Mutating a minibinder against a ubiquinol-cytochrome c chaperone domain

The starting design was a helical minibinder of 77 residues, modelled against a ubiquinol-cytochrome c chaperone domain-containing protein from Alphaproteobacteria. All structures and outcomes here came from computation, and none from experiment.

Target sequence: MFSRLFQRPRRERTIAALYGAIVAQARLPHFFAELGVPDTLEGRFEMVSLHAWLVMRRLAMGGKPTAEFNQGLFDFMFADLDFNLREMGAGDMKVGDKVKDLASHYYGRVGAYDAGIAAKEDPSVLESALDRNLYGSTLPDPAHVTAMAHYVRRQLAHLETFPIDRLLAGEVAFAAA

Starting binder: DRIKELRKLAFDEISKQVDKGKSPEEIVEVIFEKMKEYFGEDDKEDAKLFILFASNSLSFYKEPIQVSKLFKEKFGI

The two are predicted to dock like this:
């Protein structure tokens, strides 16, 4: 029995489903229309990255049993990005350089979010990370940045106890946006 | 690899319609017709992945607000 062959397609489908749920949440119109996240390729990618961080952080709490799946999710996300970059390379958007920069700095972005939640006595650390990563060079309404930080903390609390077995089955449910 | 096949299928259709100058609304209608053409009742998981990948690909060309609204209205996602 060639278990590697039969297990690999199912795991890939499961990872794709989880990625799809992450993207669906990250692209809710509310974030862009009401919370002022820039409706640009950069803003769209940053929202996906933020939500991927939320899920991958929860998966990491499962330790070694989830590590391979978590790595697979990461690899799938950047393969999807890389695929779109290569297929769009003949276009006139020049998005490839921008998305490549975002992909190469992904770890810095999630590190900033980790630092923000670790700074228990200074809630502004997370707000600053969100302002920098999601809003970039725009001048967001500070109330929007605060609302986004509250959203992130709400998701962290919700996901703290979300069943890891459901994540490994390709399922996630986020708290209310 | 079926997942890669579905990804490519979705991207190629989106890219073709964008190159033809179609509006996002027109593109979503084409994706709906292609979904019905490519996938039967027994292919629901593949159809869902195709729609997901099409949404992701279109998001590289159009704003998330418009893309999310159109796909939610048409496909419930």
């Amino acid at each position: 029995m060639f278990s590697r062959l039969f297990q690999r397609p199912r795991r890939e489908r499961t990872i794709a489903a989880l990625y799809g749920a992450i993207v669906a949440q990250a692209r809710l119109p509310h974030f862009f229309a009401e919370l002022g996240v820039p409706d640009t390729l950069e803003g769209r990618f940053e929202m996906v990255s933020l939500h991927a961080w939320l899920v991958m952080r929860r998966l990491a709490m499962g330790g070694k049993p989830t590590a391979e799946f978590n790595q697979g999710l990461f690899d799938f996300m950047f393969a999807d990005l890389d695929f779109n970059l290569r297929e769009m390379g003949a276009g006139d958007m020049k998005v490839g350089d921008k998305v490549k920069d975002l992909a190469s700095h992904y770890y810095g972005r999630v590190g900033a979010y980790d630092a923000g939640i670790a700074a228990k006595e200074d809630p502004s650390v997370l707000e600053s990370a969100l302002d920098r990563n999601l809003y970039g060079s725009t001048l967001p309404d500070p109330a929007h940045v605060t609302a986004m930080a509250h959203y992130v903390r709400r998701q962290l609390a919700h996901l703290e106890t979300f069943p890891i077995d459901r994540l490994l089955a390709g399922e996630v449910a986020f708290a209310a946006a | 690899d079926r997942i890669k096949e579905l990804r490519k299928l979705a991207f190629d259709e989106i890219s073709k319609q964008v190159d033809k100058g179609k509006s996002p609304e027109e593109i979503v209608e084409v994706i709906f017709e292609k979904m019905k053409e490519y996938f039967g009742e027994d292919d629901k998981e593949d159809a869902k992945l195709f729609i997901l990948f099409a949404s992701n690909s279109l998001s590289f060309y159009k704003e998330p607000i418009q893309v999310s609204k159109l796909f939610k209205e048409k496909f419930g996602i």

The binder lay across a mostly helical site. Its first helix set Ile3 against target Glu12 and Phe76, Arg7 against Asp80 and Phe83, and Phe11 against Phe83, Glu87 and Met88. Its third helix placed Leu49, Leu52 and Phe53 on target Ala16, Gly20 and Phe76, respectively, while Phe60 nestled among Leu41, Leu81, Asn84 and Met88. The following loop and fourth helix met target Arg27, Phe32, Asp39 and Arg44. Each mutant was built on, and compared with, the best design so far, called the incumbent.

The first mutation, D1K, was predicted to make binding no different. Binder Asp1 had sat near the similarly charged target Glu12, whereas lysine made a backbone hydrogen bond to target Arg13. Repulsion at a chain end, which can often move aside, probably cost little. The starting design stayed.

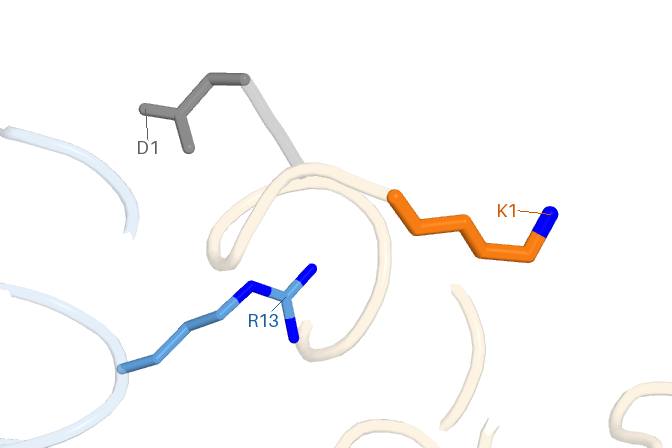
D1K near target Arg13, with the old binder laid onto the new pose, the old side chain gray, the new one orange and target residues blue. Throughout, dashed lines are the polar contacts of just the one model drawn; some don't hold up in repeat predictions, and the text doesn't count them.

With R7V and N56Y together, modelled binding dropped sharply. Binder Arg7 had formed a salt bridge with target Asp80, and Asn56 a hydrogen bond with target Arg27. Valine cannot form that bridge, and tyrosine might crowd the interface, but the mutant could not be placed reliably and neither mutation could be blamed alone. Both were dropped.

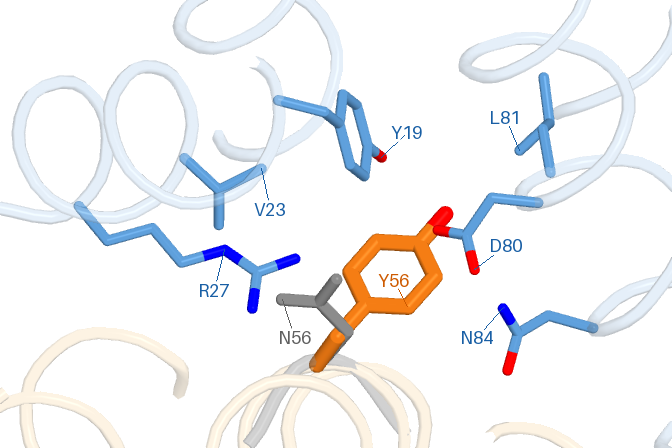
N56Y laid onto the earlier pose, near target Val23, Arg27, Asp80 and Asn84.

Carrying L49Y and Y61H, the binder was expected to underperform the incumbent. Its Leu49 had rested on target Ala16 and its Tyr61 on Met88. One mutation added bulk and the other shrank a ring and made it more polar, so either might have spoiled the fit. The new pose was too uncertain to say, and neither was kept.

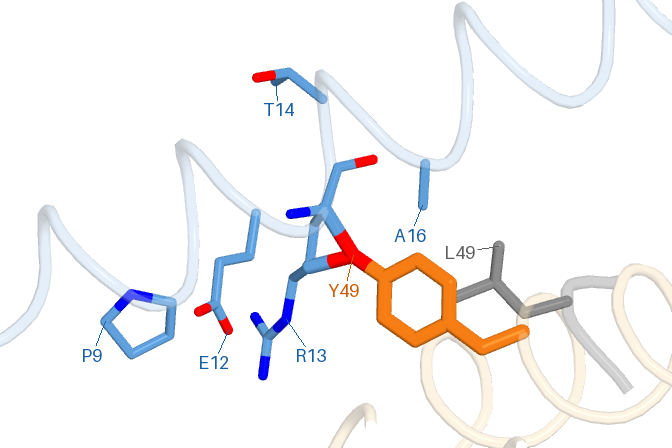
L49Y beside target Glu12, Arg13 and Ala16.

With D1S, the binder appeared in the model to hold the target about as tightly. Serine removed the negative charge near target Glu12 and made no lasting contact. Elsewhere, binder Lys69 reached target Pro29, while Ser59 lost its backbone hydrogen bond to target Arg44. Position 1 again seemed unimportant, and Asp1 stayed.

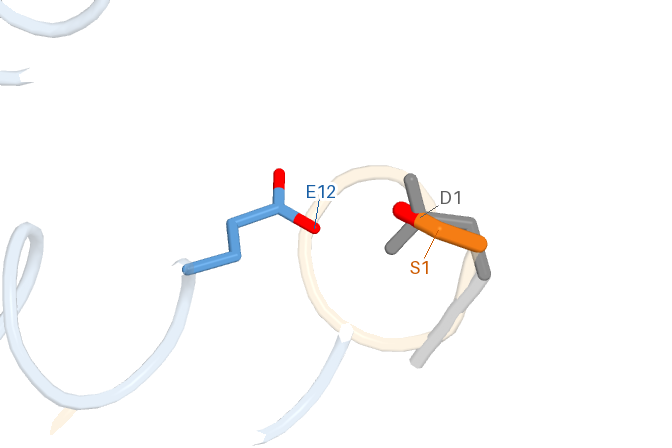
D1S near target Glu12.

The mutation L52M seemed to help predicted binding. Leucine had covered target Gly20, and methionine touched Tyr19 as well. Glycine leaves a shallow spot on a helix, and a longer, flexible side chain could plausibly lie across it and reach the neighbouring ring. Although binder Asn56 lost its hydrogen bond to target Arg27, this mutant became the incumbent.

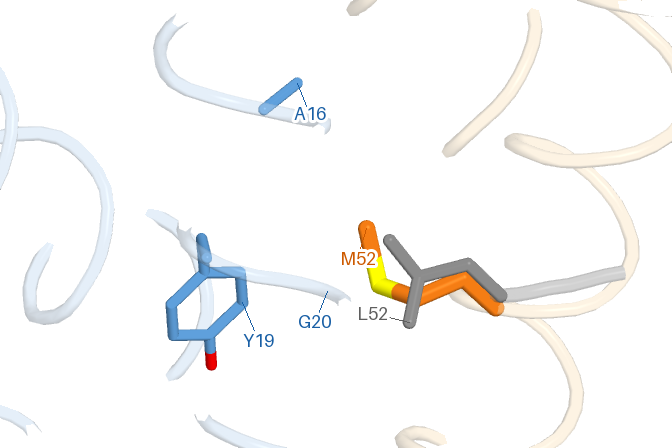
L52M with target Ala16, Tyr19 and Gly20.

Next came D46N, with no net effect on computed binding. The salt bridge from binder Asp46 to target Arg13 became a neutral hydrogen bond. Meanwhile, binder Glu45 formed a bridge to that arginine, and binder Arg2 no longer sat close enough to repel it. These shifts may have compensated for the lost charge. Asp46 was retained.

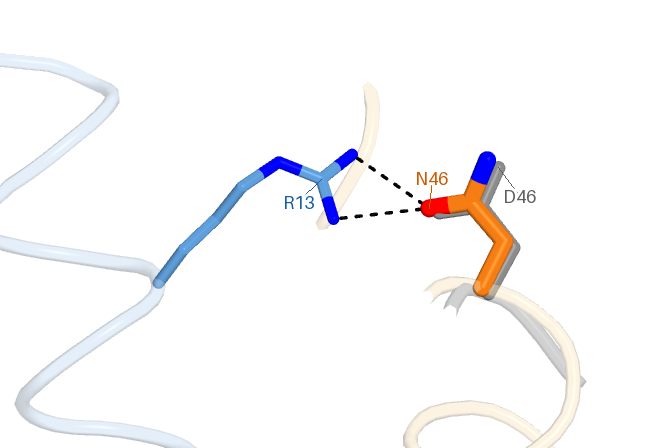
D46N beside target Arg13.

On the next prediction, F53V with S68K would make binding much weaker. Binder Phe53 had leaned on target Phe76 and Asp80, while Ser68 had hydrogen-bonded to the backbone of target Arg27 and touched Pro29. Valine might leave a gap, and lysine would put a long, positive side chain near an arginine. No dependable pose emerged, the effects could not be separated, and both were discarded.

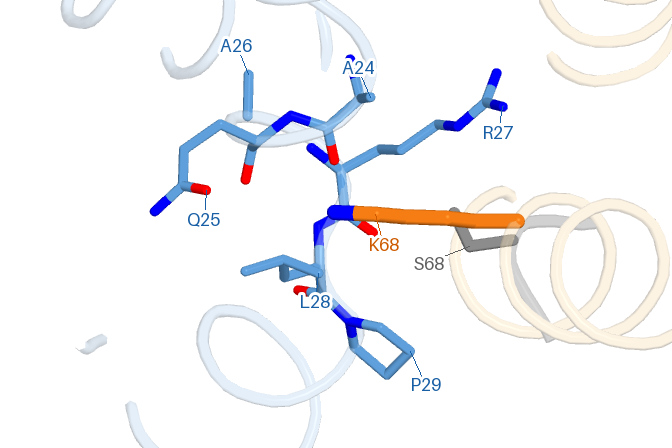
S68K laid onto the earlier pose, near target Ala24, Arg27 and Pro29.

When R7N was tried alone, modelled binding fell steeply, and the pose became uncertain. Binder Arg7 had lain against target Phe83 while pairing its charge with Asp80. Asparagine is polar but short and neutral, as valine was short and neutral in the earlier double mutant. This suggested that the position needed reach, positive charge or both, and Arg7 stayed.

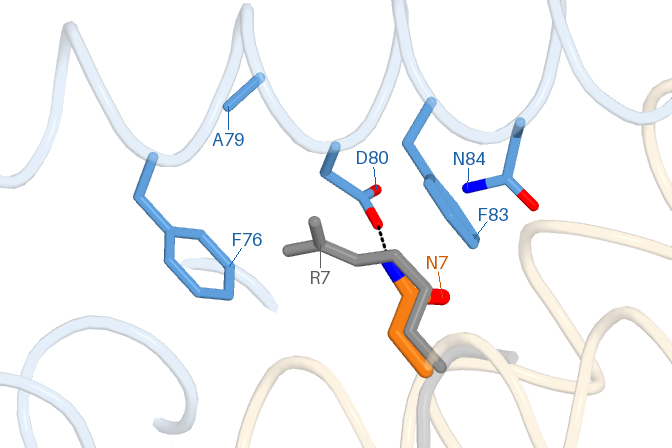
R7N near target Phe76, Asp80 and Phe83.

With E63L and P64N included, the binder was predicted to outbind the incumbent by a wide margin. Binder Glu63 had pressed a negative charge against target Asp39, and leucine kept the contact without the repulsion. Binder Pro64 had rested on target Asp39 and Arg44. Asparagine hydrogen-bonded to the side chain and backbone of target Arg27, touched Phe32 and Arg44, and made a backbone hydrogen bond with Asp39. Unlike proline, it can donate hydrogen bonds, which likely suited this polar corner. Binder Ser68 lost some contact with Arg27. The mutations shared the credit, and both entered the new incumbent.

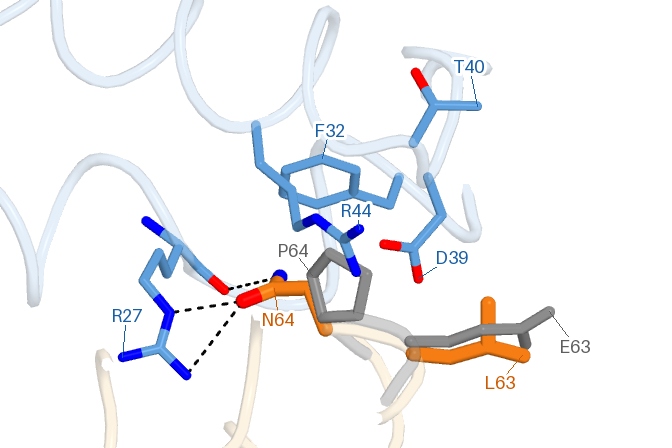
E63L and P64N among target Arg27, Phe32, Asp39 and Arg44.

With L49E, the binder appeared to grip far less tightly in the model, which found no convincing pose. Binder Leu49 had covered the methyl group of target Ala16. Glutamate there would probably have to shed water against a nonpolar surface, a cost that nearby target Arg13 apparently did not repay. Leucine stayed.

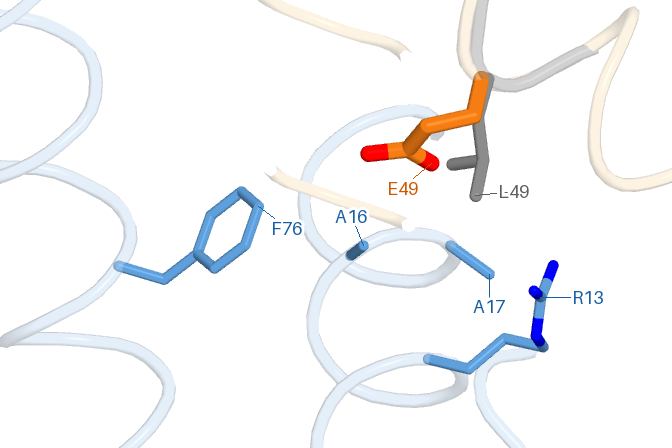
L49E laid onto the earlier pose, near target Arg13, Ala16 and Phe76.

The mutation I3T seemed to hurt computed binding. Binder Ile3 had fitted among target Glu12, Arg13, Ala16 and Phe76, whereas threonine reached only Glu12 and Phe76. The salt bridge from binder Lys8 to target Glu87 also disappeared. Threonine is branched like isoleucine but smaller and more polar, so it probably filled the space less well. It was not kept.

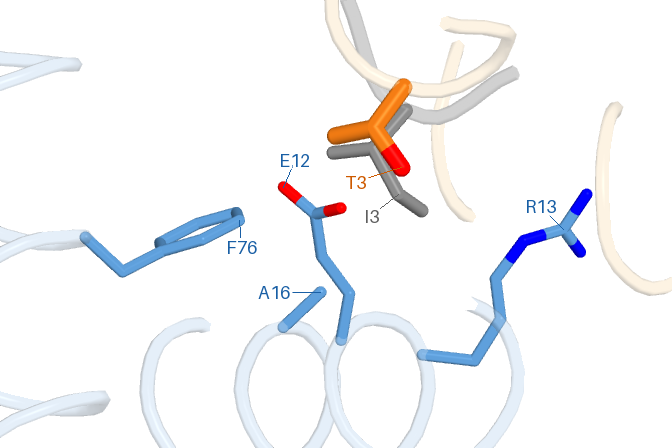
I3T among target Glu12, Arg13, Ala16 and Phe76.

The same position was then changed by I3K, and a severe impairment of binding was predicted. Lysine formed a salt bridge with target Glu12 and still touched Phe76, but gave up Arg13 and Ala16. Binder Ser59 also gained a hydrogen bond to target Arg27. The new polar bonds did not rescue the mutant, suggesting, as threonine had, that nonpolar filling mattered more here. Ile3 remained.

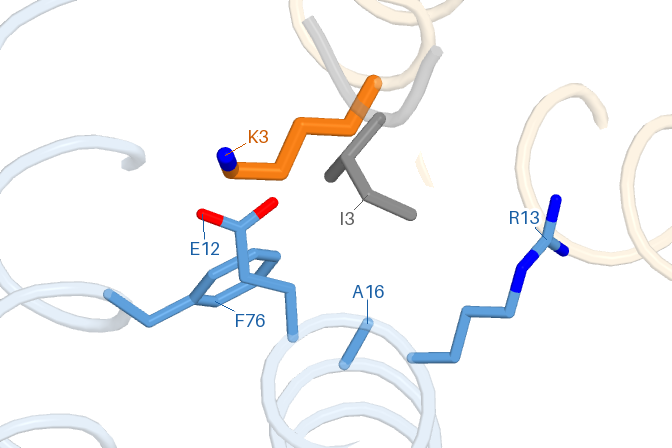
I3K among target Glu12, Arg13, Ala16 and Phe76.

According to the prediction, F53H would make binding far weaker. Binder Phe53 had lain against target Phe76, and the histidine mutant had no trustworthy placement. Histidine keeps a flat ring but adds nitrogens that need hydrogen-bond partners, which a phenylalanine surface would poorly supply. It was rejected.

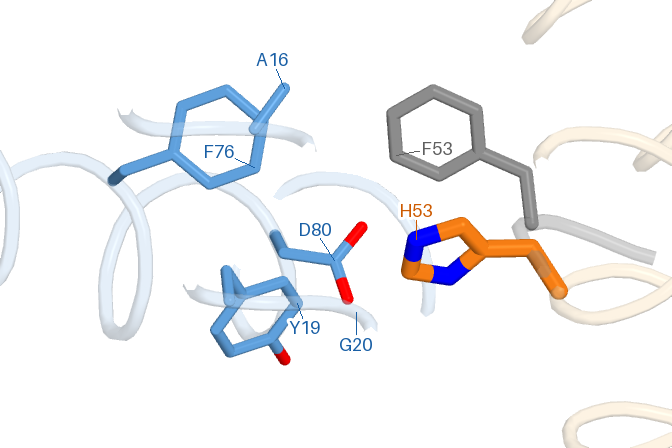
F53H laid onto the earlier pose, near target Tyr19, Phe76 and Asp80.

When F53L was tried, modelled binding held steady. Leucine lost the contact with target Phe76 and only grazed Asp80. Binder Ser59 gained a hydrogen bond to target Arg27, while Asn64 lost one. The contacts did not explain this tolerance, but beside the histidine result it suggested that nonpolar character mattered more than a ring. Phe53 stayed.

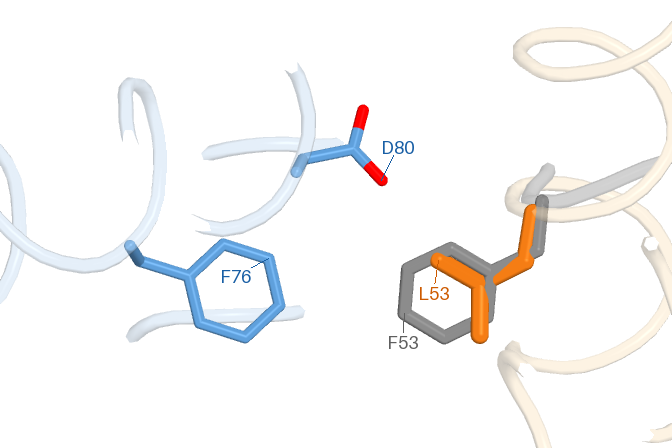
F53L near target Phe76 and Asp80.

Carrying L49R, the binder was expected to fall far short of the incumbent, and its pose was again unreliable. Arginine replaced the leucine over target Ala16 with a large, charged group near target Arg13. Since glutamate had also fared badly, the likelier problem was charge of either sign on this nonpolar patch. Leu49 was kept.

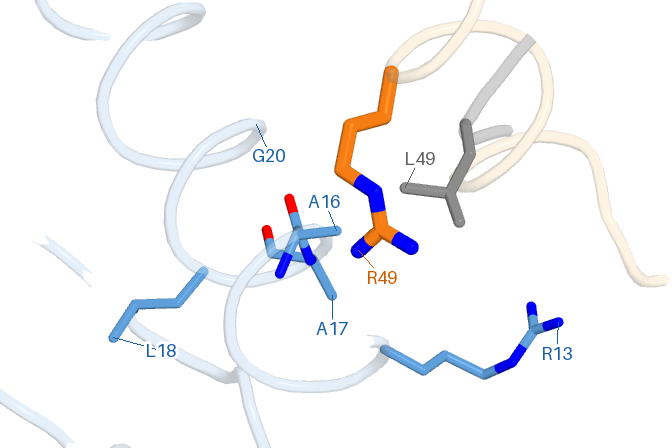
L49R laid onto the earlier pose, near target Arg13, Ala16 and Gly20.

With S55Y, the binder appeared to bind less tightly in the model. Binder Ser55 had hydrogen-bonded to target Arg27 through both backbone and side chain, whereas tyrosine merely leaned on it. Ser59 gained a bond to Arg27 and Asn64 lost one, but that swap had accompanied F53L without penalty. The loss of serine's own bonds was therefore the likelier cause, and Ser55 stayed.

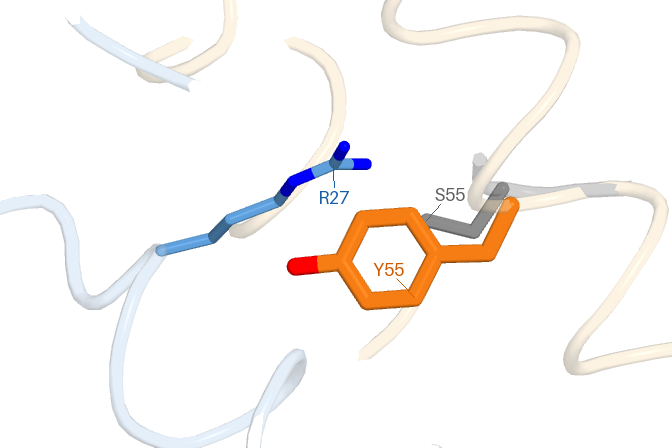
S55Y against target Arg27.

The mutation S15K seemed to help predicted binding. Binder Ser15 had made no consistent contact, and lysine just brushed target Glu87. So faint a contact explained little, although a positive charge may have offset the repulsion between Glu87 and binder Asp12. This mutant became the incumbent.

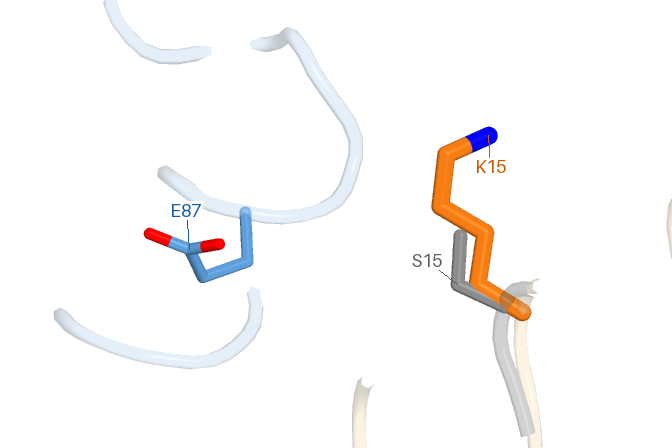
S15K near target Glu87.

The best design overall carried S15K, L52M, E63L and P64N. It was predicted to bind far better than the start, with a confidently modelled interface.

Final binder: DRIKELRKLAFDEIKKQVDKGKSPEEIVEVIFEKMKEYFGEDDKEDAKLFIMFASNSLSFYKLNIQVSKLFKEKFGI

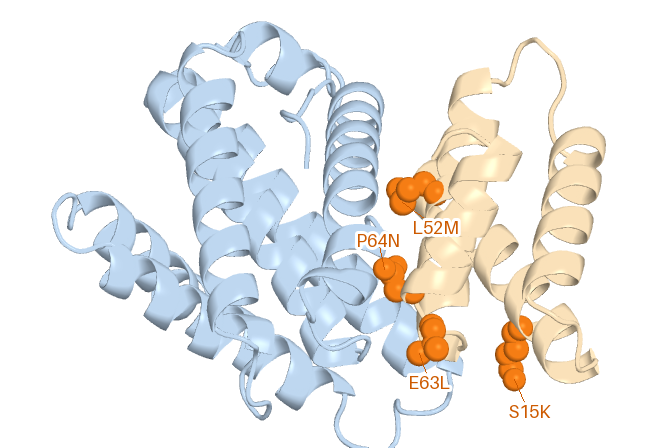
The final complex, with the target pale blue, the binder pale orange and side chains that differ from the start as orange spheres.

The predictions favored a nonpolar centre facing target Ala16, Tyr19, Gly20 and Phe76. On the binder, that meant isoleucine at position 3, leucine at 49, methionine at 52, and phenylalanine or leucine at 53. Charged or polar replacements at 3, 49 and 53 were disfavored, even one that made a salt bridge. Binder Phe11 and Phe60 covered the region around target Met88, but were never varied.

Around that centre, the predictions favored a long, positive Arg7 facing target Asp80 and Phe83, and lysine at 15 near target Glu87. Target Arg27 was best served by small hydrogen-bonding side chains, binder Ser55 and Asn64, the latter tested only together with an uncharged Leu63 beside target Asp39. Positions 1 and 46 tolerated the mutations tried. The changes to avoid were a short, neutral residue at 7, a bulky ring at 55 and, above all, charge or polarity in the nonpolar centre.